Biochemist: How does a binder cover a helical surface that mixes exposed hydrophobic side chains with charges of both signs? That is the problem posed by our target, control of competence regulator ComK, YlbF/YmcA, from unclassified Lachnospiraceae.

The target sequence, possibly a single domain: MTDLTSMSNQVVEAIRNTPEYAEFIRLLNKLREDPELYRRVDEMRDKNFLIQQGDIGDPYDMMDALTNEYEDVINNKSVGEFINAEVALCRMIHEFNRNVTAGLEIE

The starting 93-residue minibinder: NPPPSSFAARRMAKSKVPYVLAFAQALNELGLKGLLRPIVRILLENPDASDDDVGVAIARMLAEEGVSPEDARRLVEVQAGDNADEVLERAAR

Backbone model:
């Protein structure tokens, strides 16, 4: 096993031990107790991801249309709690990725 | 059993997906839905910026739009989390 593989496994374990990860998992499991709501959240997240990839039309118009289509989902309190937990976990992962990239000093 | 959606891992590693949705939710609660488009623009135009730097840009735009200090803090907190107060201070300079 390469040194990088061992180090990446350690990072995974560190992330799994954070309160951010625990809260994300808790709220994900809570959301999954309502399968139809979870399906709509999952569908919304997929469409948002594709829009941000720039693969399907004008991202600003498409984002407006998406948030109007899923307004009821976005305004759901349980969904809001889940999304906020996802952001907190994403922030941590993005910071790690930025630190690695900055440390390599590649242009 | 089919596997869970593949987007969860990709979304965590690659994108602003959760931020846009969190902003949409907060803006709806505040009655500021018209601010989603400029926030999305800031997010998409700064893909390599830190969360705090993006937060400063958002805070400055909110000040230009005349958003109350309380509403601005709520929205900056979406981006910067616990750093929201520091980000707001930086934006005011």

Structural biologist: Every structure here, and every gain, loss or tie, is a computational estimate. Each variant is compared with the parent sequence, the best design so far.

Biochemist: Is V40L an upgrade for binding?

Structural biologist: Yes, a predicted upgrade. In binder helix 3, valine rests against target Tyr60, while leucine also reaches Met63, probably covering more hydrophobic surface. Leu40 joins the parent sequence.

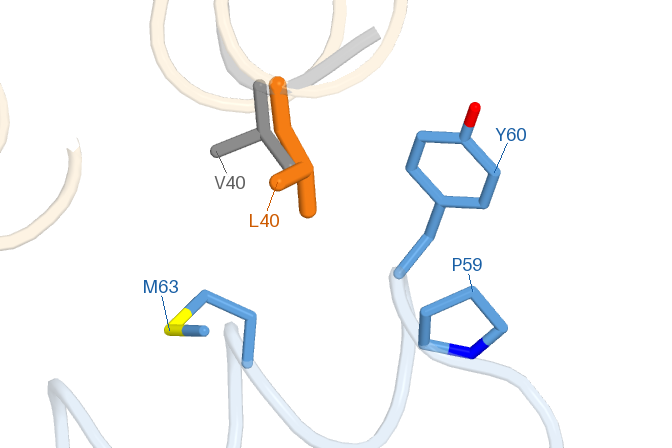
V40L beside target Pro59, Tyr60 and Met63, with the old side chain gray, the new orange and target residues blue. Here and below, any dashes link polar atoms that lie close in one sampled model; the discussion ignores those that don't recur across predictions.

Biochemist: Would dropping D48E from the panel mean missing a better binder?

Structural biologist: No, predicted binding is about the same. This loop residue hydrogen-bonds to target Arg98 through backbone, which either acid can do.

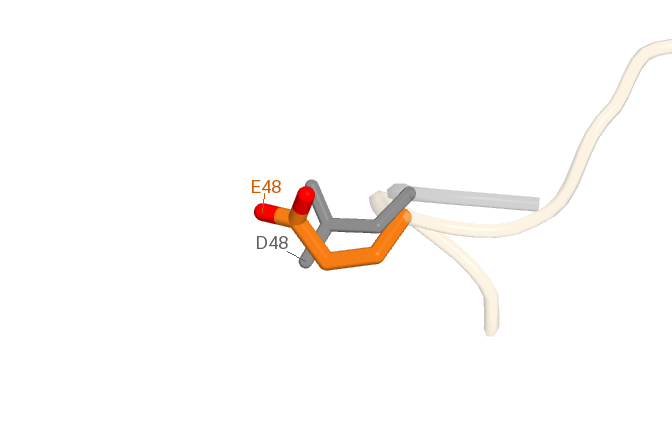
D48E, with no target residue close enough to draw.

Biochemist: Does V78W do anything to binding?

Structural biologist: Yes, it greatly weakens predicted binding. This helix 5 position keeps its backbone hydrogen bond to target Arg91 and adds contact with Asn84. That doesn't explain the loss, though the bulky indole may be hard to accommodate.

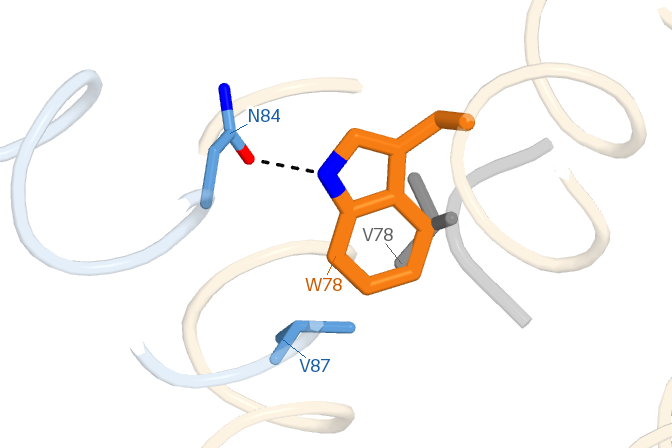
V78W with target Asn84 and Val87.

Biochemist: Is A80P an upgrade?

Structural biologist: No, a predicted downgrade. Alanine only grazes target Arg91, whereas proline makes a backbone hydrogen bond there and meets Val87 and Ala88. But binder Val17 and Ser50 lose packing on target Asn48 and Arg98, respectively. Proline, lacking an amide hydrogen, may distort helix 5.

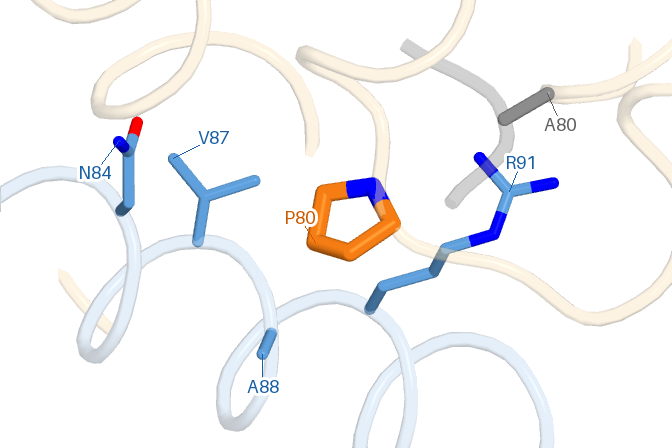
A80P with target Asn84, Val87, Ala88 and Arg91, the old binder overlaid on the new pose.

Biochemist: I'm tempted to drop R11H. Would I miss anything?

Structural biologist: No, it should bind about the same. In helix 1, arginine forms salt bridges with target Asp42 and Asp46 but sits near positive Arg45. Histidine largely gives up both attraction and repulsion, while binder Arg10 picks up Asp46, perhaps compensating.

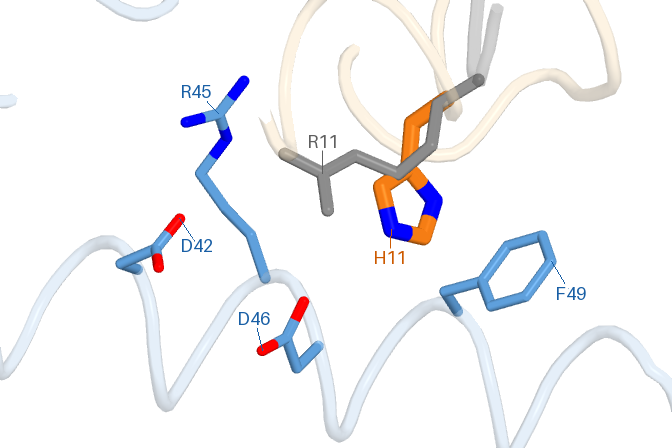
R11H with target Asp42, Arg45, Asp46 and Phe49.

Biochemist: Does L40M change binding at all?

Structural biologist: Not really, it's computed as neutral. Methionine adds target Pro59 and, like leucine, spans Tyr60 and Met63, which may be what counts.

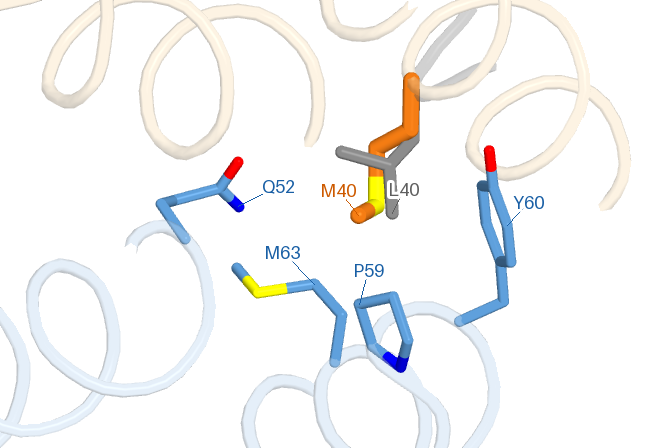
L40M with target Gln52, Pro59, Tyr60 and Met63.

Biochemist: Is A49G an improvement?

Structural biologist: No, a sideways move in the predictions. Either residue in this loop just brushes target His94 and Arg98, so the methyl group seems dispensable.

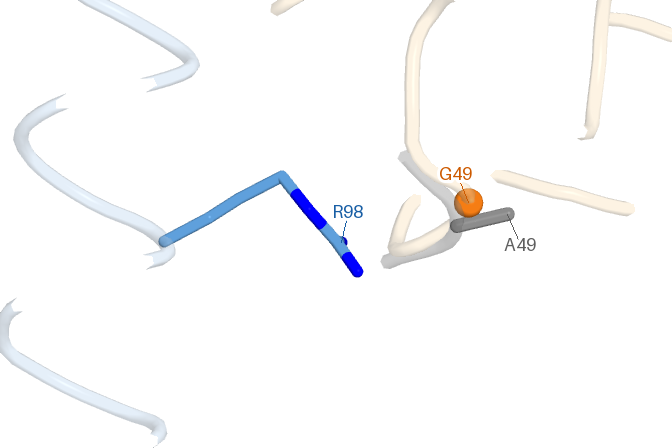
A49G with target Arg98.

Biochemist: Would skipping A13L cost us a better binder?

Structural biologist: No, expected binding is similar. In helix 1, leucine turns alanine's glancing contact with target Ile93 into hydrophobic packing, apparently too little to matter.

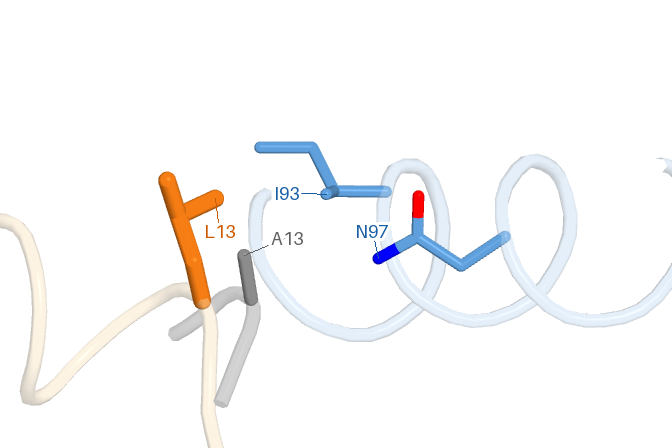
A13L with target Ile93 and Asn97.

Biochemist: Does R41L affect binding?

Structural biologist: Yes, it weakens it in the model. Both side chains lie against target Tyr60 from helix 3, so contacts alone don't say why. Arginine's charge may suit the aromatic ring and nearby acids.

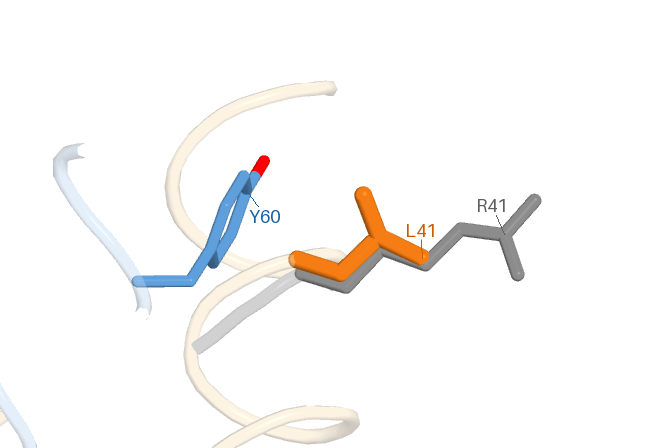
R41L with target Tyr60.

Biochemist: Is V20H an upgrade over the parent sequence?

Structural biologist: No, a computed downgrade. From helix 2, valine touches target Met63. Histidine adds Thr67 and a hydrogen bond to Asn48, but binder Val17 loses its own backbone bond to Asn48. The larger, polar ring may disturb its neighbours.

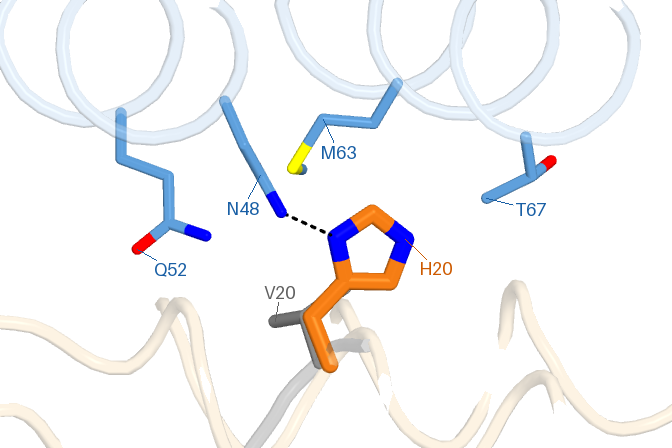
V20H with target Asn48, Gln52, Met63 and Thr67.

Biochemist: Would I miss a stronger binder by dropping S15D?

Structural biologist: No, predicted binding holds level. Serine and aspartate in this loop both merely skim target Phe49 and Cys90, and the new charge finds no salt bridge.

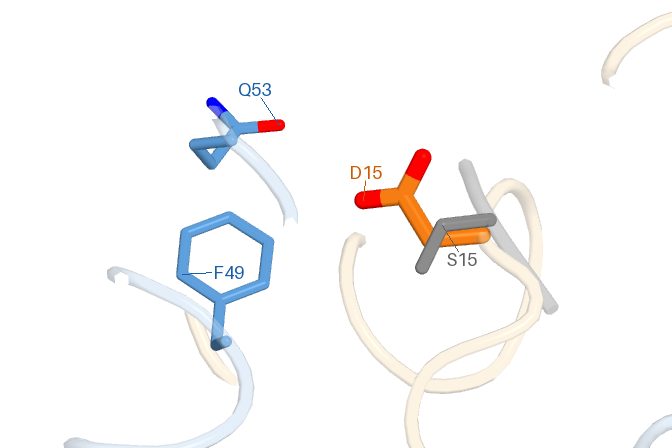
S15D with target Phe49 and Gln53.

Biochemist: Does N28R do anything?

Structural biologist: Yes, it's predicted to weaken binding. This helix 2 position trades a hydrogen bond to target Asn75 for one to Thr67's backbone and a salt bridge with Glu71. Binder Lys33 already pairs with Glu71, so another cation may add little, and binder Arg11 loses its bridge to target Asp42.

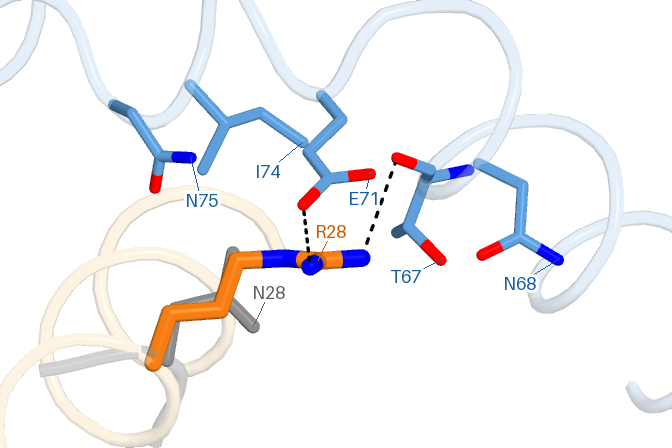
N28R with target Thr67, Asn68, Glu71, Ile74 and Asn75.

Biochemist: Is V17Q a step up?

Structural biologist: No, a modelled step sideways. In helix 2, valine contacts target Asn48, Phe49 and Gln52. Glutamine keeps only Gln52, but binder Ser15 now engages Phe49 and Gln52, possibly offsetting the loss.

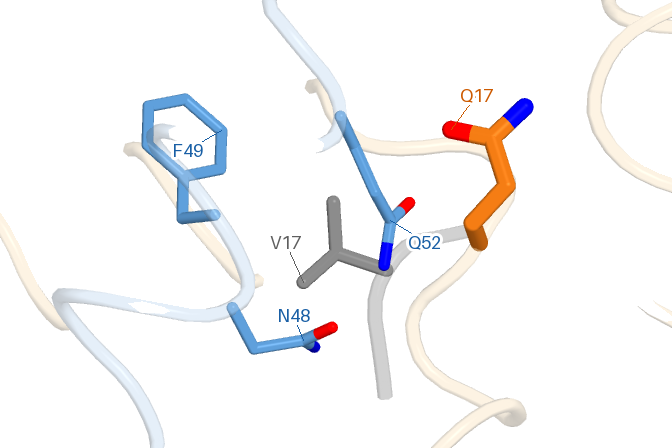
V17Q with target Asn48, Phe49 and Gln52.

Biochemist: I could drop K33R. Would that lose a better binder?

Structural biologist: No, it's expected to bind much the same. Both helix 3 cations pair with target Glu71, and arginine's extra hydrogen bond to Asn68 brings no evident benefit.

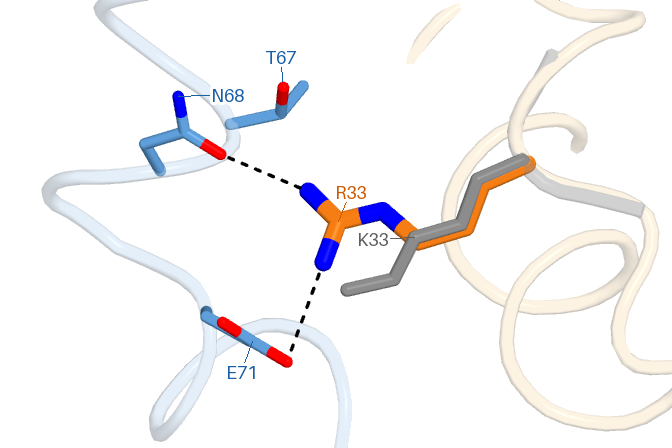
K33R with target Thr67, Asn68 and Glu71.

Biochemist: Does E77Q matter for binding?

Structural biologist: Not really, the prediction is neutral. Acid and amide alike hardly reach target Arg91 from helix 5, so removing the charge breaks no salt bridge.

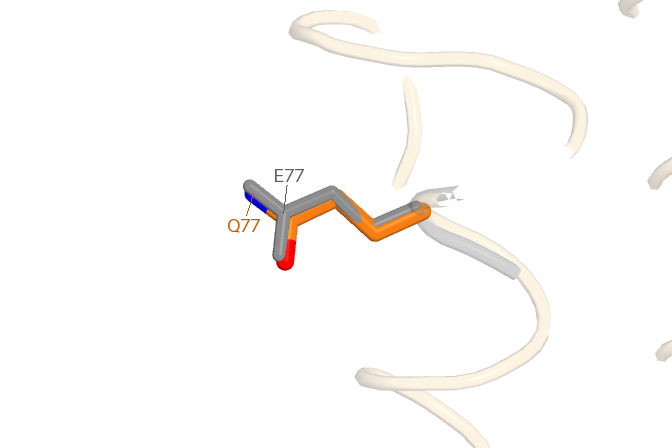
E77Q, with no target residue near enough to show.

Biochemist: Is V17A an upgrade?

Structural biologist: Yes, a computed upgrade. Alanine still touches target Phe49 and Gln52 and keeps the backbone hydrogen bond to Asn48, though it loses Asn48 packing and the bond to Gln52. Binder Ser15 settles against Phe49. A methyl group may seat more easily, but the larger glutamine was neutral, so size alone doesn't explain it. Ala17 joins the parent sequence.

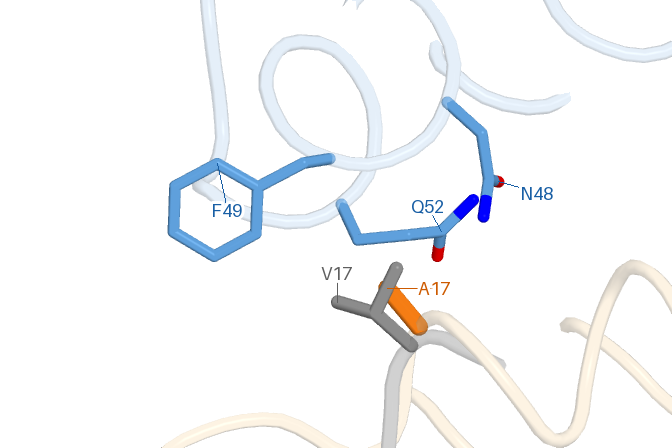
V17A with target Asn48, Phe49 and Gln52.

Biochemist: Would leaving out K14D mean missing a gain?

Structural biologist: No, modelled binding is about equal. Either side of the charge reversal, this helix 1 residue scarcely meets target His94, which probably explains the tolerance.

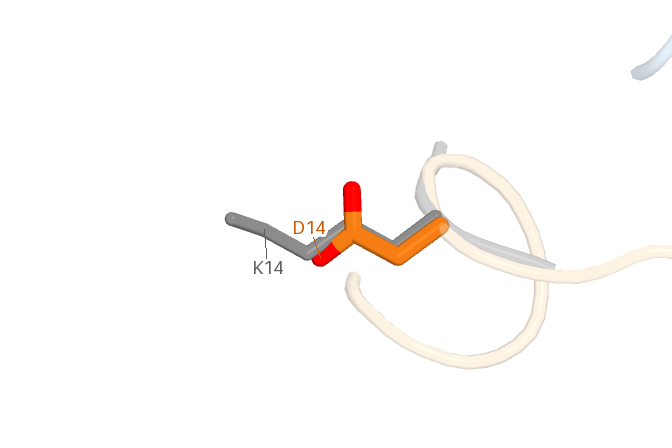
K14D, with no target residue within drawing range.

Biochemist: Does M12L shift binding?

Structural biologist: Not really, it's predicted to be neutral. From helix 1, methionine contacts target Phe24, Glu86, Leu89, Cys90 and Ile93. Leucine retains only Leu89 and Cys90, plus the backbone hydrogen bond to His94, and these may suffice.

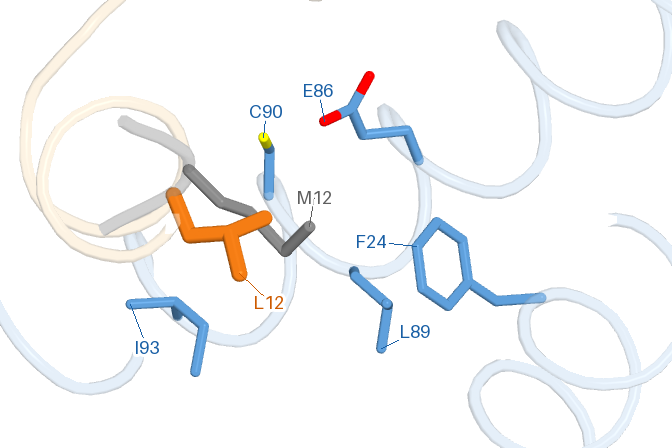
M12L with target Phe24, Glu86, Leu89, Cys90 and Ile93.

Biochemist: Which design comes out best overall?

Structural biologist: The one carrying V40L and V17A. It is predicted to bind far better than the start, with a confidently modelled interface.

Its sequence: NPPPSSFAARRMAKSKAPYVLAFAQALNELGLKGLLRPILRILLENPDASDDDVGVAIARMLAEEGVSPEDARRLVEVQAGDNADEVLERAAR

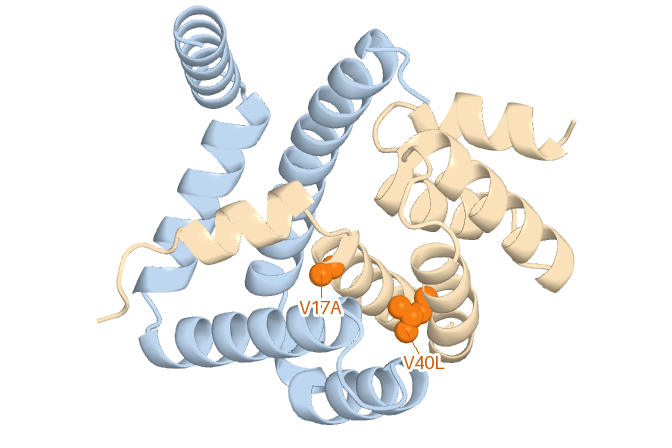
The final complex, with the target pale blue, the binder pale orange and the substituted side chains as orange spheres.

Biochemist: So what does this target want from a binder?

Structural biologist: The predictions favor leucine or methionine at binder position 40, spanning target Tyr60 and Met63, alanine at 17 beside target Phe49 and Gln52, and methionine or leucine at 12 against target Leu89 and Cys90. They also favor keeping binder Val20, Asn28, Arg41, Val78 and Ala80, and a cation at 33 facing target Glu71.

Binder Pro18, Tyr19, Leu21 and Leu44 supply further packing, and binder Arg37 pairs with target Asp61 and Asp64, though no variant tests these.

The substitutions to avoid are tryptophan at 78, proline at 80, histidine at 20, arginine at 28 and leucine at 41. Most of those add contacts yet lower predicted binding, so a new contact has to be judged by how the whole interface accommodates it.